Designing a minibinder against a clostridial DUF4194 protein

The target is a DUF4194 domain-containing protein from Clostridia, and the sequence used may cover just one domain of it.

Target sequence: MNIETYWSDYTSAEKDLFQKSCRRLLKSTFIVRDKDEENKKAYYFISKKPEPFSIYFGYIGFDILIDRDNGVIMLKNCADMGENGKIQSNRRALKKIESVVLCCLWTLYADRMRSGSLSQSMFISVADLSYELEKYGVKELIDNKKLLSNILGLFSRFNLLDLKGKIGDSECLIRLLPSLQFALDEEEFARFAAITQNRMAETNSDSDTNDTEEEDGADADE

Starting binder: GEEERRALSRALYAQILRTLRQMRDAFQDLRRYRNVDSRLAARAEQEIDELVQELHATVLAWVAVG

Co-folded model of the target and the binder:
Amino acid sequence: MNIETYWSDYTSAEKDLFQKSCRRLLKSTFIVRDKDEENKKAYYFISKKPEPFSIYFGYIGFDILIDRDNGVIMLKNCADMGENGKIQSNRRALKKIESVVLCCLWTLYADRMRSGSLSQSMFISVADLSYELEKYGVKELIDNKKLLSNILGLFSRFNLLDLKGKIGDSECLIRLLPSLQFALDEEEFARFAAITQNRMAETNSDSDTNDTEEEDGADADE
Amino acid sequence: GEEERRALSRALYAQILRTLRQMRDAFQDLRRYRNVDSRLAARAEQEIDELVQELHATVLAWVAVG
């Protein structure tokens, strides 16, 4: 069955939801059922009948993966694109500091998941995160609240966490999301996150980015 | 030298990724068995503990390389 047959069977509301759901995947790589009402609506619409999404994204070199146990939908590269993205597939897209923060967030997520079935335990404070970062010897680099805020904002844009309150606020809470389990393995997240960071860096004209930087493929034109 | 340092950094990062994948698999096992088989659930929890310690050591080494 081709995409036009599915499209003709959609109601006007379903056409709108299809378009919005596609935009969400292109923007954030992840849809997380339990994050909010918009994610929940997109999740159930996609997961009820995923084939139109797989066909559409297939035309532009992507596929989707649905993890029903965690309520996560992910945008992935098609296997056919692996050769075209060869340089990108061999490089780390995130800066080392961003990757360390992500590892810390995943460790805290893992700790909360082991604590049992209480869904409310998925919240951490900024202090919890800072304490975990201290274990890796990067606290001085992350104590910059602006830098940490930018990193957490980036991860929030990609639906890896949800911020409740402002990061400088003592009452700020970070809700950890199950998409964290897939983030470092997901090549498209790493690629899009690096593009987003480069735009932010260009705006600030902060060119001091290479003191701990690996020679990675985040900069594809090198 | 600098080439050896970069090679070590890449190797440590690859090890971090392997550890994280193993943790994800262990969490899937824990979720699967927690209400079904208490022995398998306990084994998965122990594996997660070991992997968390391995992750901490590997990330610390990775940061230290620069």

All structures and effects described here are model predictions, and none has been checked in the laboratory.

The first mutant is F27N/L55I/V63G. On the binder's first helix, F27 lies against the target's A110, M113 and R114. On its second helix, L55 grazes the target's C103, T107 and Y136, and V63 rests on the target's V138. Predicted affinity is much lower. N27 keeps A110 and M113 but loses R114, I55 slips off C103, and G63 leaves V138 and only brushes the target's K96. The binder also shifts, and its R21 loses a salt bridge to the target's D185. Trading an aromatic ring for a small polar group probably costs hydrophobic contact, and glycine tends to loosen a helix, but the swaps cannot be judged separately.

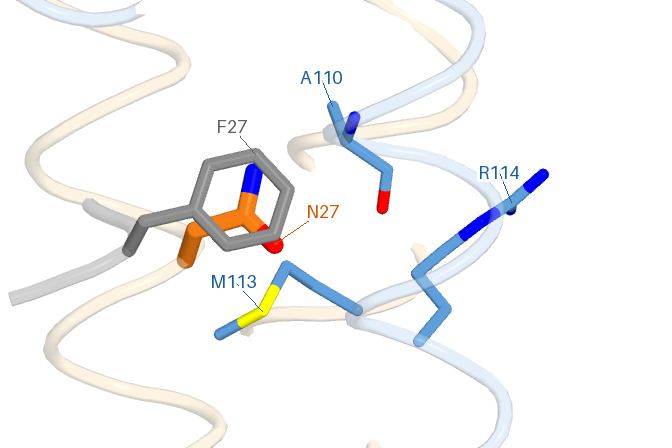
F27N beside the target's A110, M113 and R114, with the old side chain in gray, the new one in orange and target residues in blue. Here and below, any dashes link polar atoms that lie close in one sampled model; the text follows the consensus of the predictions, so the two can differ.

R34Q/G66Q changes R34, which hydrogen-bonds to the backbone of the target's R114, and G66, the binder's terminal residue, which lies at the fringe of the target's K96. Computed binding goes down sharply. The model cannot place this mutant reliably, so there are no new contacts to read. Glutamine may be too short to make the arginine's backbone bond, though the added bulk at position 66 could also matter.

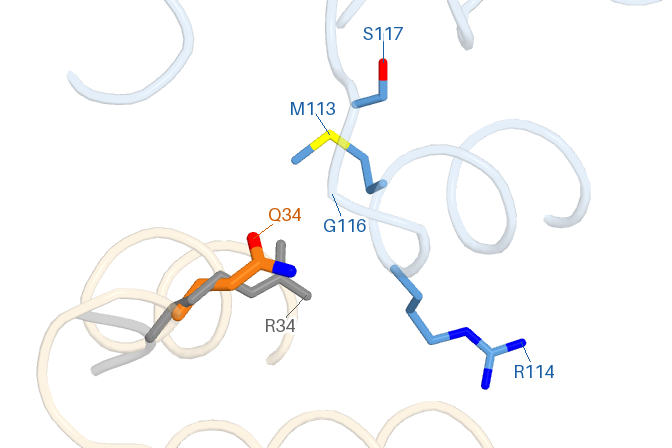
R34Q near the target's M113, R114, G116 and S117.

L20V shortens a first-helix residue that sits against the target's W106 and L184. The swap is predicted to strengthen binding, and this becomes the best design so far. V20 keeps W106 and gives up L184. Elsewhere, the binder's R31 gains contact with the target's D69, and the binder's D49 settles against the target's R114 as F27 moves off it. A more compact hydrophobic side chain may let the helices seat more comfortably around the bulky tryptophan.

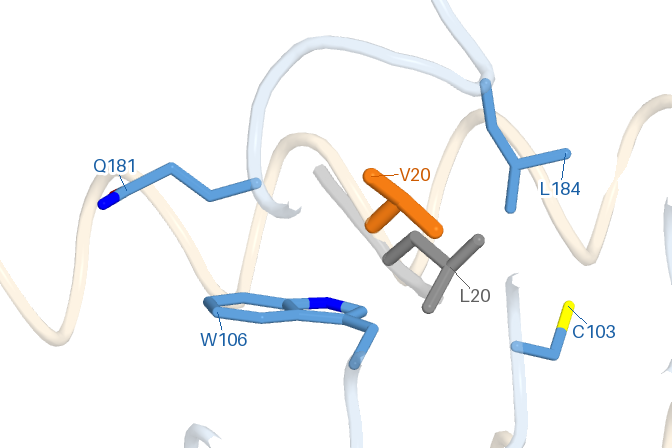
L20V among the target's C103, W106, Q181 and L184.

Y13K/V20A/R31V is built on that design. Y13 leans on the target's R92, V20 meets its W106, and R31 hydrogen-bonds to its N70 and to the backbone of its D69. Predicted affinity is lower. K13 leaves R92 and just reaches the target's A190, A20 touches L184 in place of W106, and V31 makes only glancing contacts. The binder's R24 and R34 also lose their hydrogen bonds to the target backbone. Alanine may be too small to cover W106, and valine's side chain cannot hydrogen-bond, but any of the swaps could be responsible.

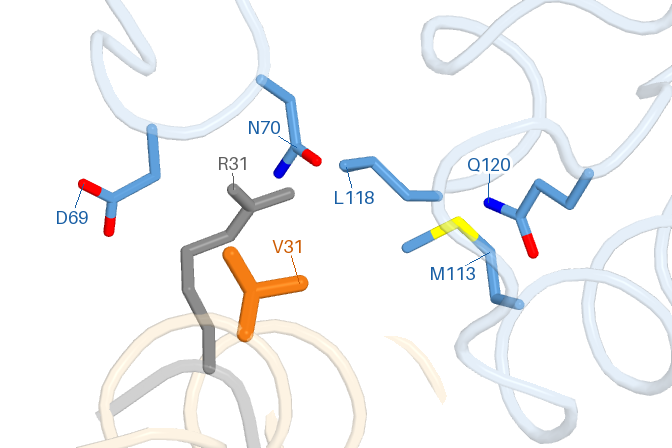
R31V near the target's D69, N70, M113 and L118.

R24N alters the middle of the first helix, where R24 forms a salt bridge with the target's D185, hydrogen-bonds to the backbone of its Q181, and lies along Q181 and F182. This one swap is predicted to weaken binding greatly. N24 loses all of those partners and touches the target's W106 instead, while the binder's F27 and V59 come away from the target's W106 and C103, respectively. The site appears to need arginine's combination of reach, positive charge and hydrogen-bond donors, which a short neutral amide cannot match.

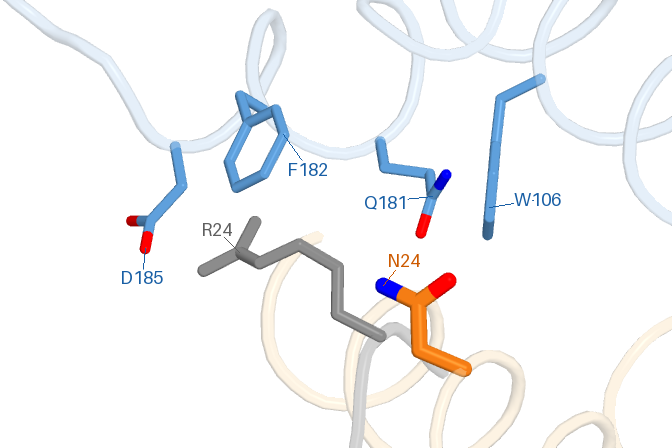
R24N with the target's W106, Q181, F182 and D185.

S9D/Y13F edits neighboring turns early in the first helix, where S9 is just within reach of the target's K96 and Y13 lies on its R92. Computed binding goes up, making this the best design so far, with L20V retained. D9 forms a salt bridge with K96, F13 trades R92 for a light contact with the target's L184, and the binder's F27 regains the target's R114. Placing an acid beside a basic patch is the most evident explanation, although removing the tyrosine hydroxyl may contribute too.

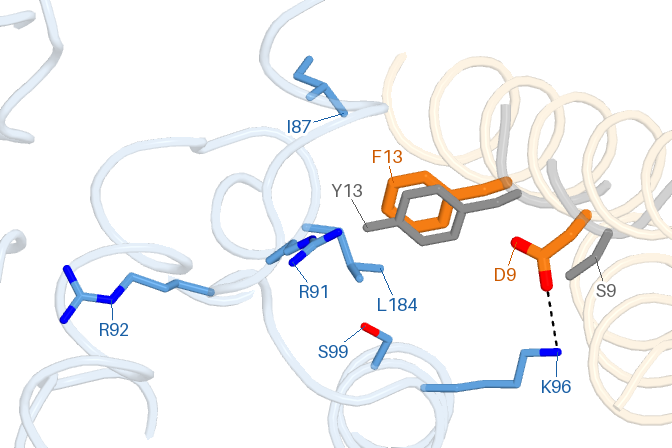
S9D and Y13F near the target's R92, K96, S99 and L184.

R10A removes a long, charged side chain that has no lasting contact with the target. Predicted affinity is essentially unchanged, and the swap is not kept. A10 makes no steady contact either, as expected for a position that plays little part in the interface.

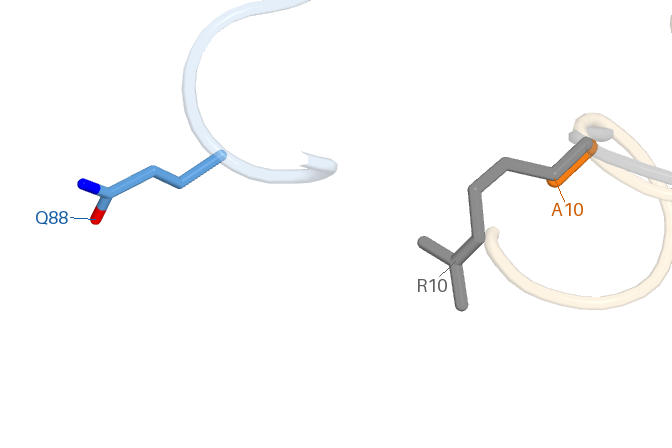
R10A with the target's Q88.

V59L enlarges a second-helix residue nestled against the target's V100, C103 and Y136. Computed binding stays about level, so valine remains. L59 holds C103 and Y136 but loses V100, while the binder's F13 sits more firmly on the target's L184. This hydrophobic patch seems to accept either aliphatic shape.

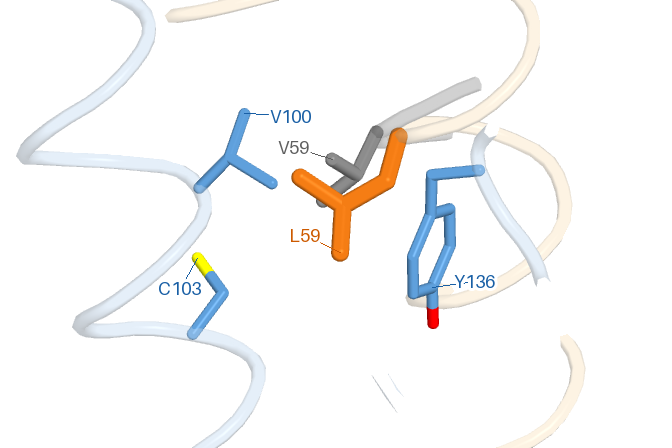
V59L against the target's V100, C103 and Y136.

L60Y puts an aromatic ring at the next position, where leucine rests on the target's Y136. The swap is predicted to leave binding much as it was and is set aside. Y60 touches the same tyrosine and finds no new partner, so the larger ring apparently adds nothing useful.

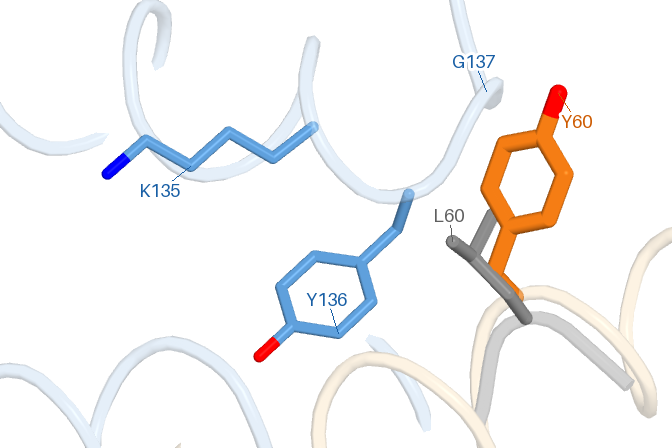
L60Y beside the target's K135, Y136 and G137.

R24Q/L30K/V59A changes both helices. R24 engages the target's Q181, F182 and D185, L30 has no steady partner in this design, and V59 covers the target's V100, C103 and Y136. Predicted affinity is far lower. No dependable bound structure emerges. Losing R24 is a likely cause, given the asparagine result, but alanine may also leave the hydrophobic patch underfilled, and K30 could bring positive charge near the target's R114.

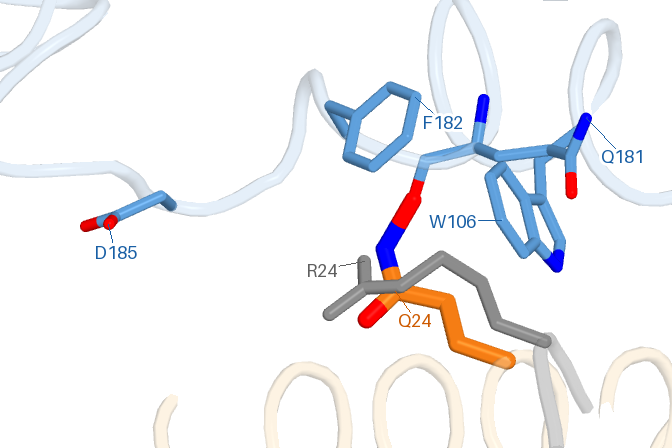
R24Q with the target's W106, Q181, F182 and D185.

I16E/R24K/R31K exchanges two arginines for lysines and adds an acid. I16 skims the target's C103 and L184, R24 bridges to its D185 and bonds to its Q181 backbone, and R31 meets its D69 and N70. Computed binding drops steeply. The binder's placement is again too uncertain to interpret. Lysine preserves charge but lacks arginine's flat, multiply hydrogen-bonding tip, which may matter at position 24. A glutamate in the nonpolar surroundings of position 16 could be costly as well, so this is not a clean test of lysine.

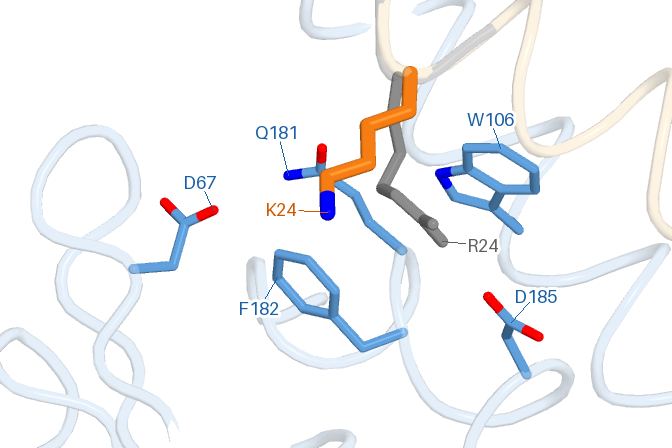
R24K, laid onto the earlier design's pose, near the target's W106, Q181, F182 and D185.

R10A/E45D/V59L revisits two swaps and adds one on the second helix. R10 has no steady partner, E45 only grazes the target's R114, and V59 sits on its V100, C103 and Y136. Predicted affinity is higher, and all three swaps enter the best design so far. D45 makes a salt bridge and a backbone hydrogen bond with R114. A10 stays clear of the target, L59 touches C103 and Y136, and the binder's V63 loses the target's V138. Since R10A and V59L each did little alone, the shorter acid is the likeliest source of the gain, although it is not tested alone and the swaps may act together.

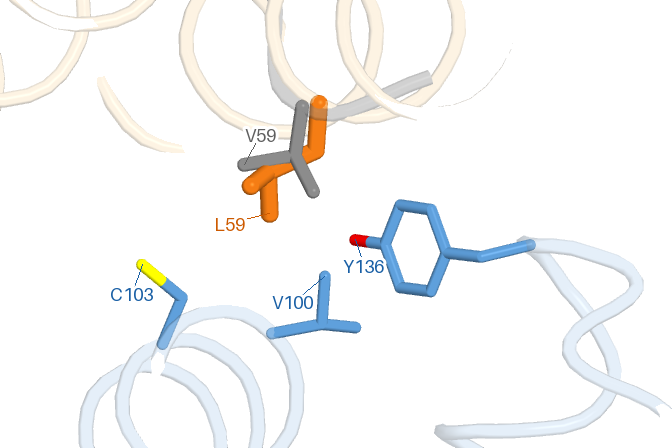
V59L with the target's V100, C103 and Y136.

E47R/D49E/W62Y lies wholly on the second helix. E47 makes no stable target contact, D49 pairs with the target's R114, and W62 spreads across its R92, K96, S99 and V100. The mutant is predicted to weaken binding. R47 still has no partner and E49 keeps the salt bridge, but Y62 retains only K96. The smaller ring's reduced coverage is a plausible cause, though the charge reversal at position 47 might also count.

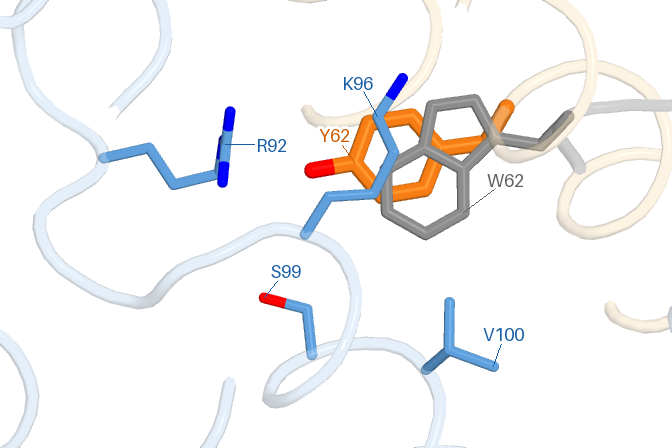
W62Y among the target's R92, K96, S99 and V100.

D49E by itself lengthens the acid paired with the target's R114. Computed binding hardly moves, and aspartate stays. E49 forms the same salt bridge, so either length seems to serve here. That points to W62Y or E47R as the source of the preceding loss.

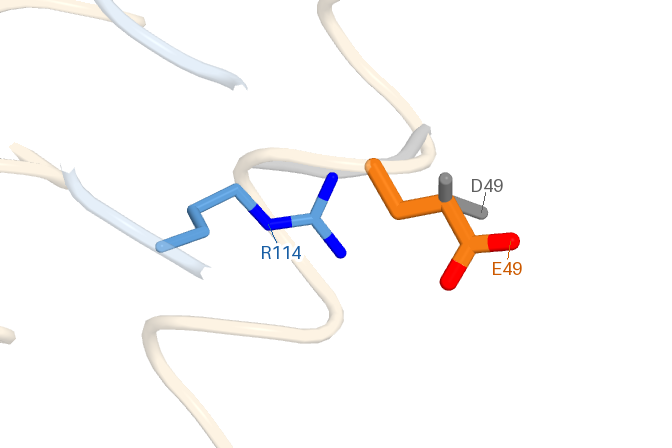
D49E facing the target's R114.

E3A removes a charge near the binder's N-terminus, where glutamate has no consistent target contact. Predicted affinity is about the same, and the swap is not adopted. A3 is likewise out of contact, which probably explains the indifference.

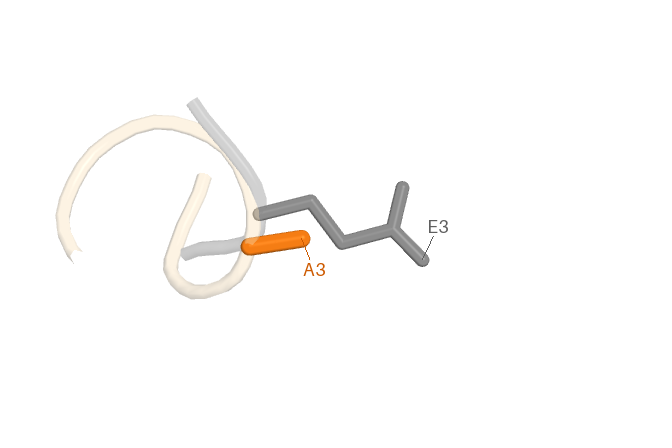
E3A, with no target residue close enough to be drawn.

In R31Q/D49E/A61E, the original R31 bonds to the target's N70 and D69 backbone and lies against D69 and L118. D49 pairs with the target's R114, and A61 has no regular partner. Computed binding holds roughly steady, leaving the best design so far unchanged. Q31 keeps only the N70 hydrogen bond, E49 keeps its salt bridge, E61 stays out of contact, and the binder's V63 recovers the target's V138. Arginine therefore seems dispensable at position 31, at least in this combination and with a polar replacement that still reaches N70.

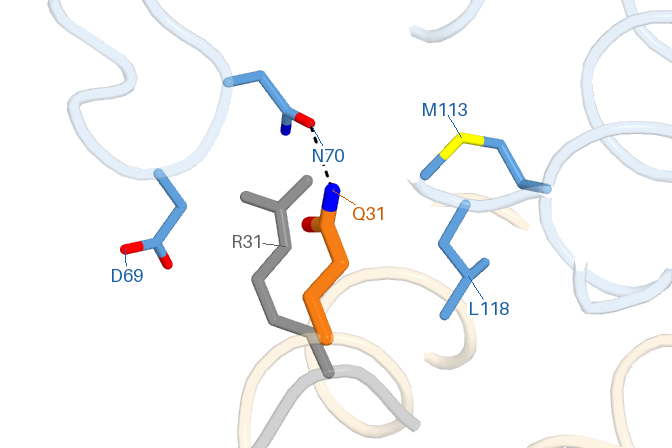
R31Q near the target's D69, N70, M113 and L118.

D9N/R31I/L59Y changes three separate contact sites. D9 now forms salt bridges with the target's R92 and K96, R31 engages its D69, N70 and L118, and L59 rests on its C103 and Y136. The mutant is predicted to weaken binding severely. The model finds no trustworthy arrangement for the complex. Asparagine removes the charge facing the basic patch, isoleucine cannot hydrogen-bond to N70, and tyrosine may be too large for position 59, but their shares in the loss are unknown.

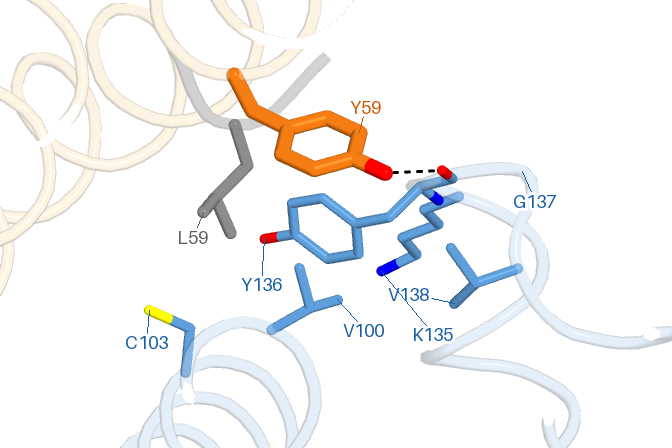
L59Y near the target's V100, C103, K135 and Y136.

The best design overall carries S9D/R10A/Y13F/L20V/E45D/V59L. Its predicted affinity is much higher than the starting binder's, and its interface is modelled with confidence.

Final binder: GEEERRALDAALFAQILRTVRQMRDAFQDLRRYRNVDSRLAARADQEIDELVQELHATLLAWVAVG

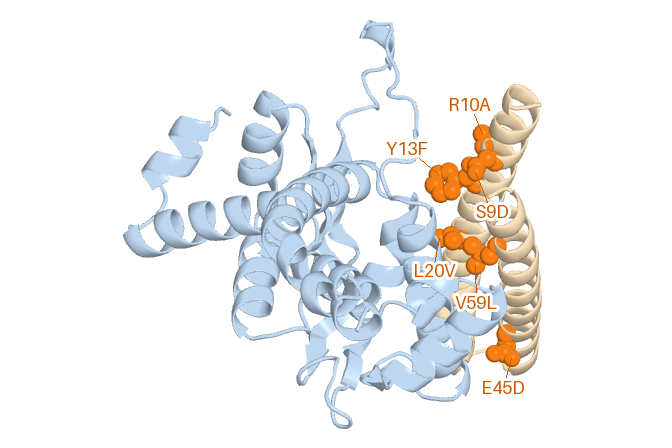
The whole final complex, with the target in pale blue, the binder in pale orange and the side chains that differ from the start as orange spheres.

The predictions favor a binder with a hydrophobic center and well-matched charges around it. The clearest requirement is arginine at binder position 24, facing the target's Q181, F182 and D185: asparagine alone is very costly, and neither glutamine nor lysine appears in a successful mutant. Against the target's W106, position 20 prefers valine to leucine. Position 59 takes valine or leucine against the target's C103 and Y136. The large rings of F27, over the target's A110 and M113, and W62, over its R92, K96, S99 and V100, are worth keeping, though that evidence comes from combined swaps.

The target's basic residues appear to favor acidic partners: aspartate at binder position 9 for R92 and K96, and aspartate at 45 with either acid at 49 for R114. Binder position 31 seems to suit arginine or glutamine, which can bond to the target's N70, and R34 is best left on the target's backbone at R114. Positions 3 and 10 tolerate alanine, and 60 accepts leucine or tyrosine. The predictions argue against replacing R24 and, less firmly, against shrinking the aromatic anchors, neutralizing D9, placing a charge at 16 or a hydrophobic residue at 31, and moving position 59 far from a medium aliphatic size.